User: How can a nanobody grip a site that combines greasy side chains, strand backbone in need of hydrogen bonds, and charged helices? The target is subunit F of an archaeal A-type ATP synthase.

Target sequence: MEISIIGERDFTLGFQLCGIKNIQNVEKSDYTNFNKVFTETIENSDIGIVVVNETYYQKMPIQIKKKLEKLVSPVVVALSDEDSAGGSDLRTLIKRSLGVDLWKE

Starting nanobody: EVQLVESGGGLVKPGGSLRLSCAASGFTFSNYNMAWFRQAPGKEREFVSAINRGGSTEYADSVKGRFTISRDNAKNSLYLQMNSLRAEDTAVYYCAAGLGWIVNWAPPFMAVWGQGTLVTVSS

Backbone model:
């Protein structure tokens, strides 16, 4: 199981510095490329967790969002700027809910 | 104690309307995504509608245009307005809550479930 982060450099940088290797950067406001990368990523069976910025998720076309109605893998996490900048409380919440520690190692 | 309690179910004629309510307690309601599911006899529980913590809504194709989900964070309550009801809408309706940052709507991602309220659409 692998964790993939998709978003703009400002969003993905913190995860990369914490040791997450699967980092998929998109250019500012490039929603078309974001949606393509996201769709490909949720279909990749090696990916167990996908993390995206909440703003990009909110603007995602309904057809893509509807895939999440039945999707049991990967877990899709949408974080606000405050959530992604949060401290141990966010880490603890994710760990308890997903059984993983994104900031470990 | 964490709890979701549905109400408002009942018997209604085809074409009629019904409003379901779900009262939440024991957790910070505004931090959770909320959803309605339903289960007809002999069928698996299916997604009906969801509203995330930011107010964005999703609907199953079978109910879109007829059902409206809403939430009132001040009252810790979730609602489902059901219009133009059909016999196929007959089911036990469940309120469910998921962590606000998880956006999958499949049942395993729901952390809290209500006990359900029966809606029967019959002549």
């Amino acid at each position: 199981m692998e964790i993939s982060i998709i978003g703009e450099r400002d969003f993905t940088l913190g995860f990369q510095l914490c040791g997450i290797k699967n980092i998929q950067n998109v250019e500012k406001s490039d929603y078309t490329n974001f949606n393509k990368v996201f769709t490909e990523t949720i279909e990749n069976s090696d990916i167990g967790i996908v993390v995206v910025n909440e703003t990009y998720y909110q603007k995602m076309p309904i057809q893509i969002k509807k895939k999440l109605e039945k999707l049991v893998s990967p877990v899709v996490v949408a974080l606000s700027d405050e959530d992604s900048a949060g401290g141990s409380d966010l880490r603890t919440l994710i760990k308890r809910s997903l059984g993983v520690d994104l900031w470990k190692e | 104690e964490v709890q979701l309690v549905e109400s408002g179910g009942g018997l209604v004629k085809p074409g009629g309307s019904l409003r379901l309510s779900c009262a939440a307690s024991g957790f910070t309601f505004s931090n959770y995504n909320m959803a309605w599911f339903r289960q007809a006899p002999g069928k698996e529980r299916e997604f009906v509608s969801a509203i995330n913590r930011g107010g964005s809504t999703e609907y199953a194709d079978s109910v879109k245009g007829r059902f409206t989900i809403s939430r009132d964070n001040a009252k810790n309550s979730l609602y489902l307005q059901m219009n133009s009801l059909r016999a196929e809408d007959t089911a036990v309706y469940y309120c469910a809550a998921g962590l606000g940052w998880i956006v999958n709507w499949a049942p395993p991602f729901m952390a809290v479930w209500g006990q359900g309220t029966l809606v029967t659409v019959s002549s």

Advisor: All structures and binding effects here are computed, not measured. Numbering is sequential along each chain, not an antibody scheme.

The nanobody starts with its CDR3 loop against a target strand, Trp101 and Val103 pairing backbones with target Ala78 and Val76. Binder Arg53 and Asp61 form salt bridges with target Asp83 and Lys66. Each candidate is built on and compared with the baseline, the best design so far.

User: Does the nanobody bind better with Arg53→Gln + Ser56→Thr + Ile102→Val?

Advisor: No, it is predicted to bind worse. In the baseline, binder Arg53 pairs with target Asp83, binder Ile102 rests on target Val75, and binder Ser56 has no steady partner. The candidate has no reliable pose, so the cause is unclear. The starting design stays.

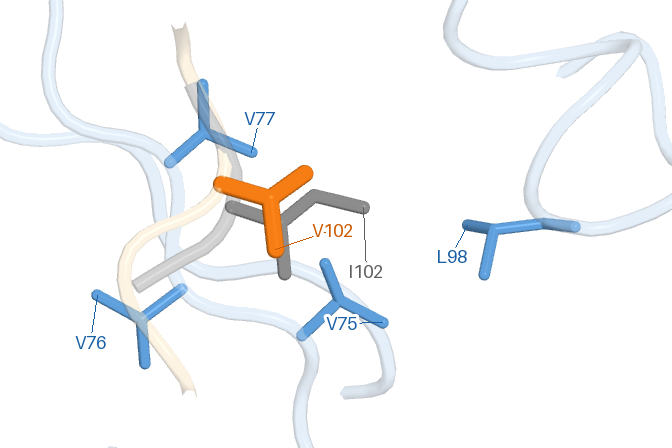
Ile102→Val is shown near target Val75, Val76, Val77 and Leu98, with the old side chain gray, the new one orange and target residues blue. Here and below, any dashes link polar atoms that lie close in one sampled model; the text counts only contacts that most of the models share.

User: How would you categorise Gly100→Leu + Ile102→Val + Pro108→Glu?

Advisor: As affinity-enhancing in the prediction, making this the baseline. Binder Val102 keeps the contact with target Val75. Binder positions 100 and 108, previously without steady partners, now graze target Ser97 and Val72, while binder Tyr59 loses its backbone hydrogen bond to target Lys66. These light contacts do not explain the gain.

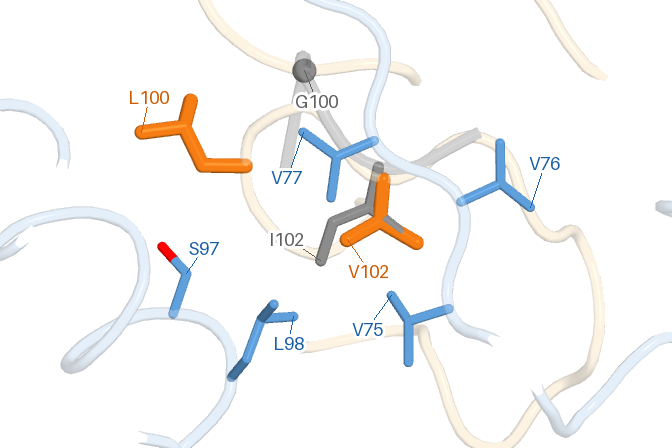
Ile102→Val and Gly100→Leu are shown near target Val75, Val76, Val77, Ser97 and Leu98.

User: Briefly, what does Val102→Ile + Val103→Gly do to binding?

Advisor: It greatly impairs predicted binding. No dependable pose emerges. Isoleucine merely restores the starting residue beside target Val75, so suspicion falls on binder Val103, which lies against target Tyr57, Leu68 and Val76. Glycine removes that nonpolar side chain and may loosen the backbone pairing.

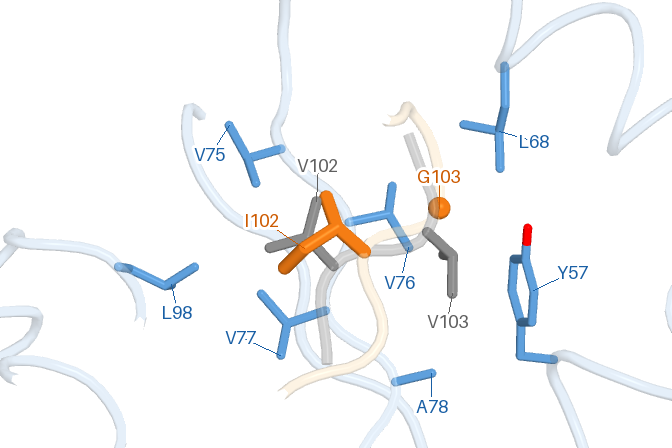
Val103→Gly and Val102→Ile are shown near target Tyr57, Leu68, Val75 and Val76.

User: Does Asn52→Ile + Trp105→Asn make it a weaker binder?

Advisor: Yes, much weaker in the model. Binder position 52 only brushes the target either way. Binder Trp105 contacts target Glu69 and bonds to the backbone of target Leu68, whereas asparagine holds nothing steadily. The pose shifts, separating binder Phe47 from target Glu69 and breaking a salt bridge between binder Glu58 and target Lys65. The large ring may help seat the loop, though its effect is not isolated.

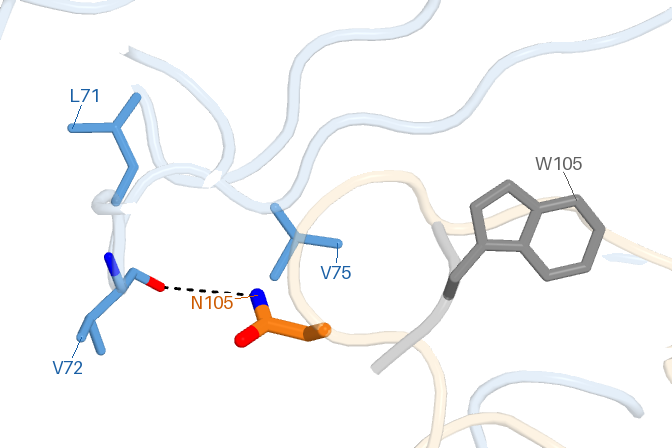
Trp105→Asn is shown near target Leu71, Val72 and Val75, with the old binder laid onto the new pose.

User: Does it bind better with Ala111→Asp?

Advisor: No, predicted binding is far worse. Binder Ala111 has no steady target contact, and the candidate cannot be placed confidently, so contacts offer no explanation. Perhaps this version of the loop accommodates the charge poorly.

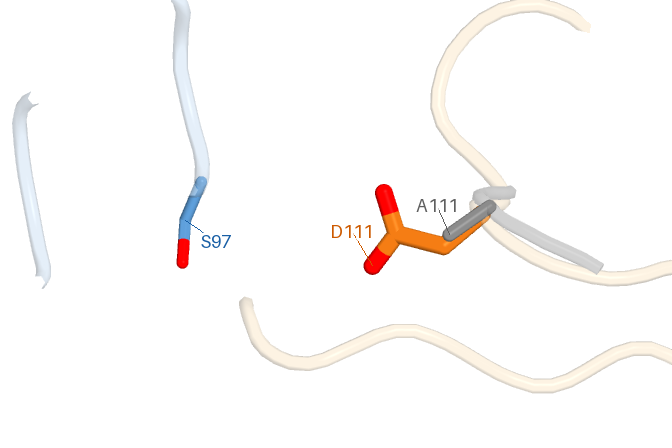
Ala111→Asp is shown near target Ser97, with the candidate laid onto the baseline's pose.

User: Is Ala106→Gly affinity-enhancing, affinity-reducing or neutral?

Advisor: Affinity-reducing, as computed. Binder Ala106 shares a backbone hydrogen bond with target Glu69, while glycine only skims target Leu68 and Glu69. Glycine has the same bonding groups, so its flexibility may be what unsettles the bond in this pose.

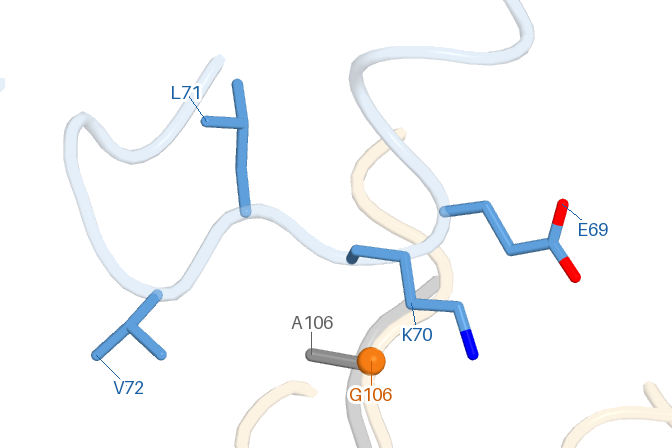
Ala106→Gly is shown near target Glu69, Lys70, Leu71 and Val72.

User: In brief, how does Met110→Trp + Ala111→Asp affect binding?

Advisor: It improves predicted binding, and both mutations join the baseline. Binder position 110 has no steady target contact before or after, and Asp111 just reaches target Ser97. The pose shifts, however: binder Leu99 and Leu100 meet target Leu93, and binder Glu58 meets target Tyr57. Binder Phe47, Glu58 and Trp101 lose packing against target Glu69, Lys65 and Leu79, respectively. Since aspartate alone is harmful, tryptophan makes the difference, perhaps by reshaping the loop.

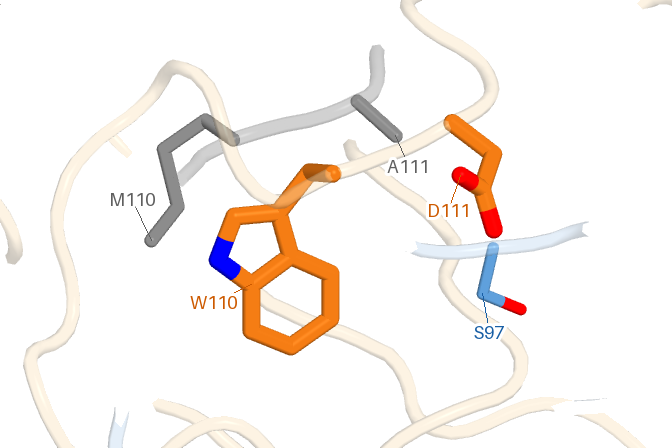
Ala111→Asp and Met110→Trp are shown with target Ser97.

User: Does Arg53→Lys + Val102→Gly weaken binding?

Advisor: Yes, it is predicted to be far weaker. The nanobody adopts a different pose. Its residue 53 leaves target Asp83 to bond with the backbone of target Leu71 and Pro74, and its residue 102 trades target Val75 for a faint touch on Ala78. Keeping the positive charge is not enough here to keep the salt bridge.

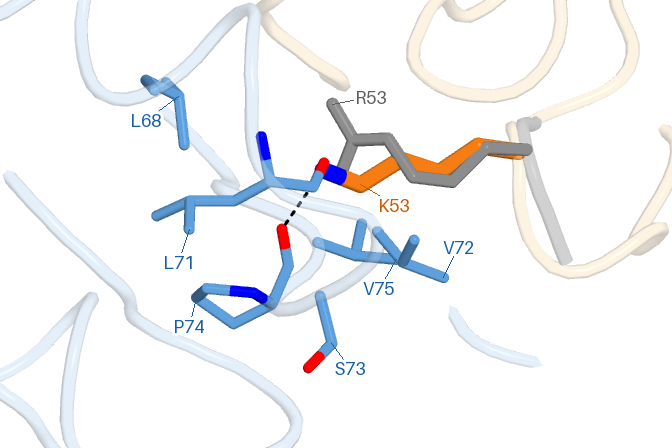
Arg53→Lys is shown near target Leu71, Val72, Pro74 and Val75, with the old binder laid onto the new pose.

User: Is binding better with Val103→Asn + Asn104→Trp?

Advisor: No, far worse by prediction. In the baseline, binder Val103 sits against target Tyr57 and Val76, and binder Asn104 hydrogen-bonds to the backbone of target Leu71, Pro74 and Val76. The candidate's pose is uncertain, but making a greasy contact polar and replacing a compact amide with a bulky ring could both hurt.

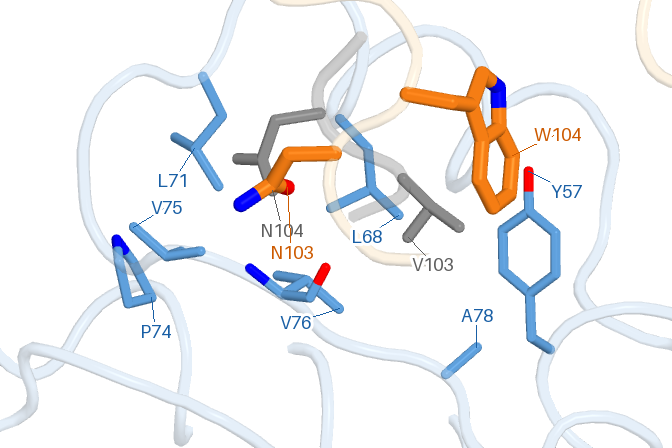
Asn104→Trp and Val103→Asn are shown near target Tyr57, Leu71, Pro74 and Val76, laid onto the baseline's pose.

User: Which category fits Asn52→Leu + Leu99→Phe + Trp101→Tyr?

Advisor: Strongly affinity-reducing, in the model. No trustworthy pose results. Leucine cannot reproduce binder Asn52's hydrogen bond to target Glu54, and the new rings may fit poorly where binder Leu99 meets target Leu93 and binder Trp101 meets target Ala78. The three effects cannot be separated.

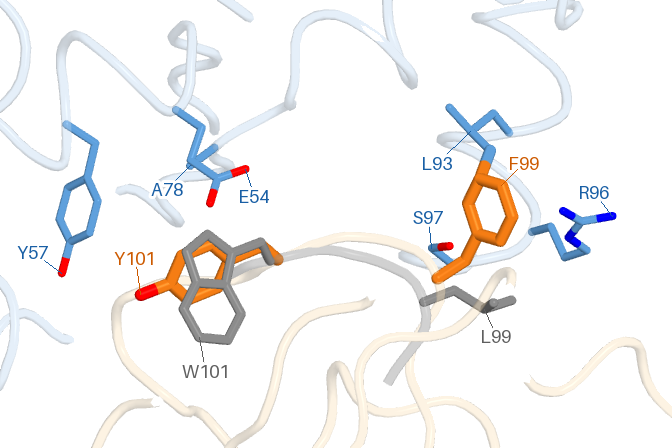
Trp101→Tyr and Leu99→Phe are shown near target Glu54, Tyr57, Ala78 and Leu93.

User: Briefly, Glu58→Arg + Leu99→Ile + Asp111→Gly and binding?

Advisor: They severely impair modelled binding. Binder residue 58 still contacts target Tyr57 but loses its salt bridge to target Lys65. Binder Ile99 keeps target Leu93, Gly111 loses a light touch on target Ser97, and binder Asp61 comes near the like-charged target Glu69. Reversing a charge beside a lysine is a plausible contributor.

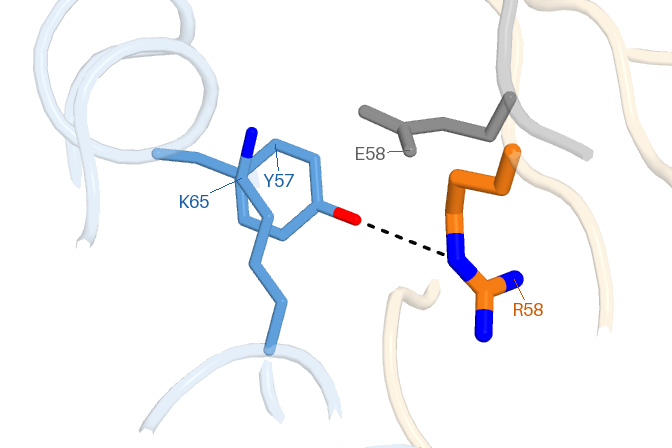
Glu58→Arg is shown near target Tyr57 and Lys65.

User: Does Asn52→His + Glu58→Asp make the binder weaker?

Advisor: Yes, it is expected to be weaker. Binder His52 preserves the hydrogen bond to target Glu54, and binder Asp58 still engages target Tyr57, but the salt bridge to target Lys65 disappears. Aspartate is one carbon shorter than glutamate, which suggests that reach matters as well as charge.

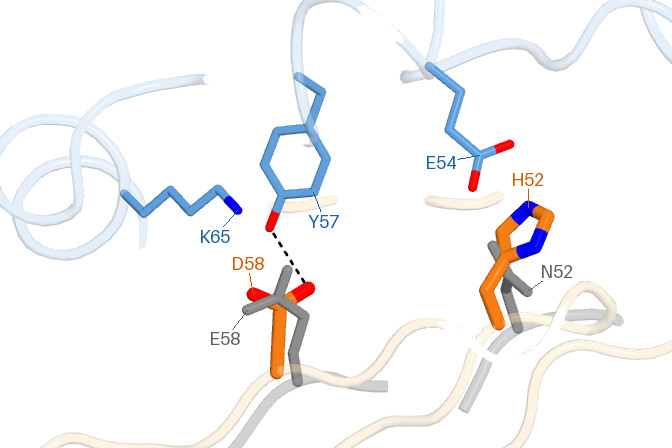
Glu58→Asp and Asn52→His are shown near target Glu54, Tyr57 and Lys65.

User: Does it bind better with Asn52→His + Leu100→Val + Asp111→His?

Advisor: No, computed binding is much worse. In the baseline, binder Leu100 nestles among target Val77, Leu93, Ile94, Ser97 and Leu98, a largely nonpolar patch that the shorter valine may not fill. The binder's partners for target Glu54 and Ser97 also change at positions 52 and 111, and without a credible pose the cause stays open.

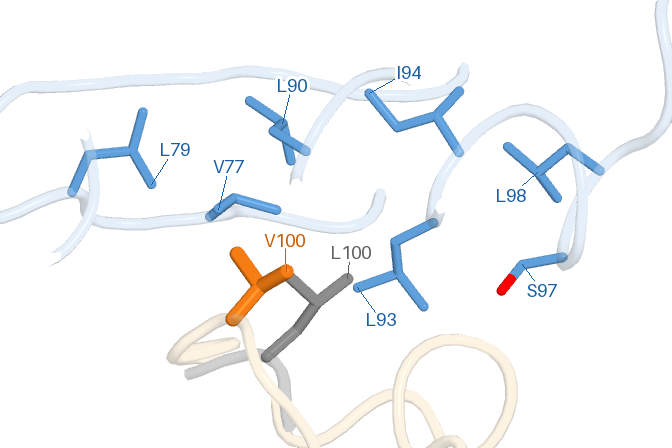
Leu100→Val is shown near target Val77, Leu93, Ile94, Ser97 and Leu98.

User: How would you classify Arg53→Tyr + Glu58→Trp + Val103→Phe?

Advisor: As sharply affinity-reducing, by prediction. The pose is unresolved. Aromatic rings remove the binder charges that pair with target Asp83 and Lys65, and phenylalanine may crowd the space valine occupies against target Tyr57 and Val76.

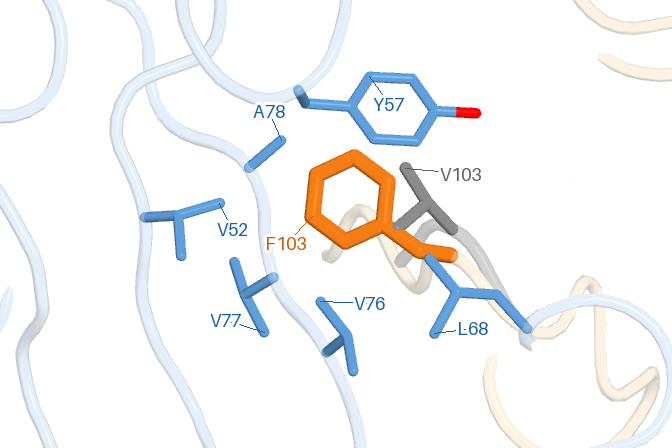
Val103→Phe is shown near target Tyr57, Leu68 and Val76, laid onto the baseline's pose.

User: In short, what does Asn52→Asp + Ser56→Asn + Tyr59→Ser do?

Advisor: It greatly impairs predicted binding. Binder Asp52 puts a negative charge beside target Glu54 in place of a hydrogen bond. Binder Ser56 bonds to target Glu54 and Gln58, whereas asparagine only grazes Glu54. Target Glu69 loses its faint contact with binder residue 59 and gains binder Asp61 as a neighbour. Repulsion and lost hydrogen bonds probably combine.

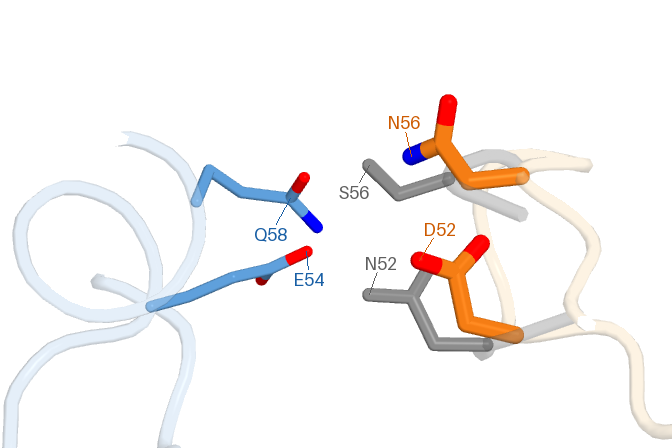
Ser56→Asn and Asn52→Asp are shown near target Glu54 and Gln58.

User: Does Ala106→Gly weaken the current baseline?

Advisor: No, it gives a stronger predicted binder and is carried forward. Neither residue contacts the target steadily, so contacts do not explain the gain. Alanine's earlier bond to target Glu69 is already absent from this baseline, which may be why glycine no longer carries a penalty.

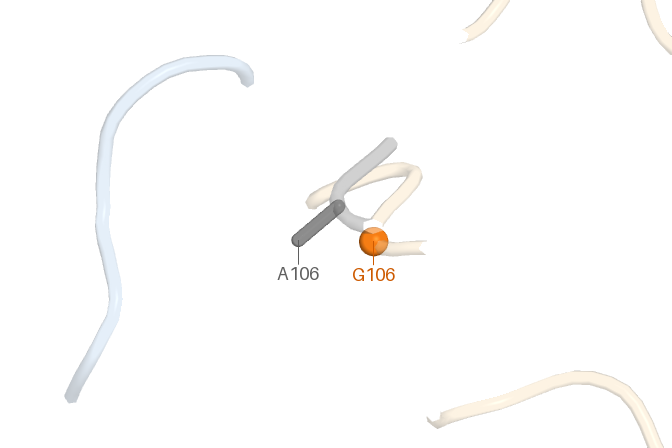
Ala106→Gly is shown with no target residue close enough to draw.

User: Is binding better with Asn52→Lys?

Advisor: No, it is predicted to be worse. Binder Lys52 replaces a hydrogen bond to target Glu54 with salt bridges to target Glu54 and Asp83. Meanwhile, binder Ser56 loses its bond to that glutamate, and binder Glu58 loses its bridge to target Lys65. The new pairs apparently fail to repay the disrupted network.

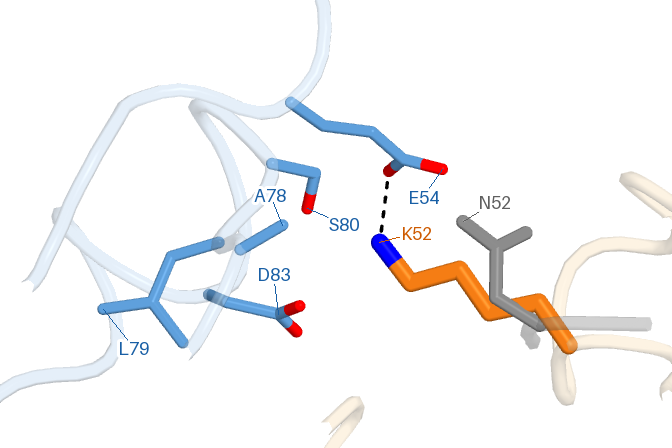
Asn52→Lys is shown near target Glu54, Ala78, Leu79, Ser80 and Asp83.

User: Which design is best overall?

Advisor: The one carrying Gly100→Leu + Ile102→Val + Ala106→Gly + Pro108→Glu + Met110→Trp + Ala111→Asp. Its predicted binding is far better than the start's, and its interface is modelled with confidence.

Final sequence: EVQLVESGGGLVKPGGSLRLSCAASGFTFSNYNMAWFRQAPGKEREFVSAINRGGSTEYADSVKGRFTISRDNAKNSLYLQMNSLRAEDTAVYYCAAGLLWVVNWGPEFWDVWGQGTLVTVSS

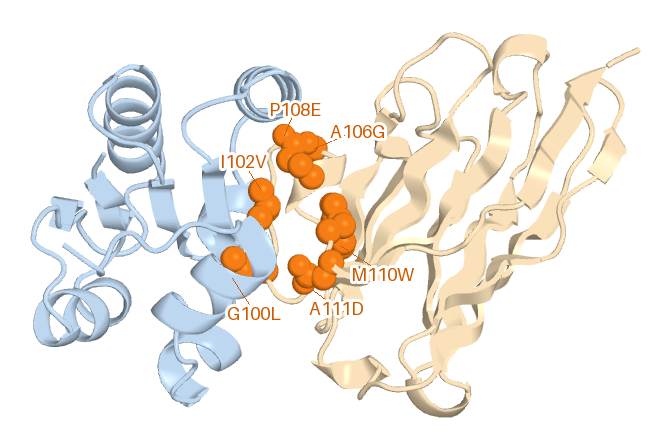
The whole final complex is shown with the target pale blue, the binder pale orange and side chains that differ from the start as orange spheres.

User: What does this target want from a binder?

Advisor: The predictions favor a CDR3 whose Trp101 and Val103 pair backbones with target Ala78 and Val76, while its compact Asn104 bonds to nearby target backbone. Nonpolar side chains surround this pairing: binder Leu99 and Leu100 on the helix bearing target Leu93, binder Val102 and Phe109 on target Val75, and binder Trp105 against target Glu69.

In CDR2 they favor matched polar groups: neutral Asn52 and Ser56 for target Glu54, Arg53 for target Asp83, and the long acid Glu58 for target Lys65. Framework Asp61 pairs with target Lys66.

They disfavor either charge at binder position 52, a shorter or reversed charge at 58, glycine at 102, and glycine, asparagine or phenylalanine at 103, although most of that evidence comes from combined mutations. Binder positions 106, 110 and 111 matter despite little target contact, and the predictions favor Gly106 and Asp111 only in the loop that also carries Trp110.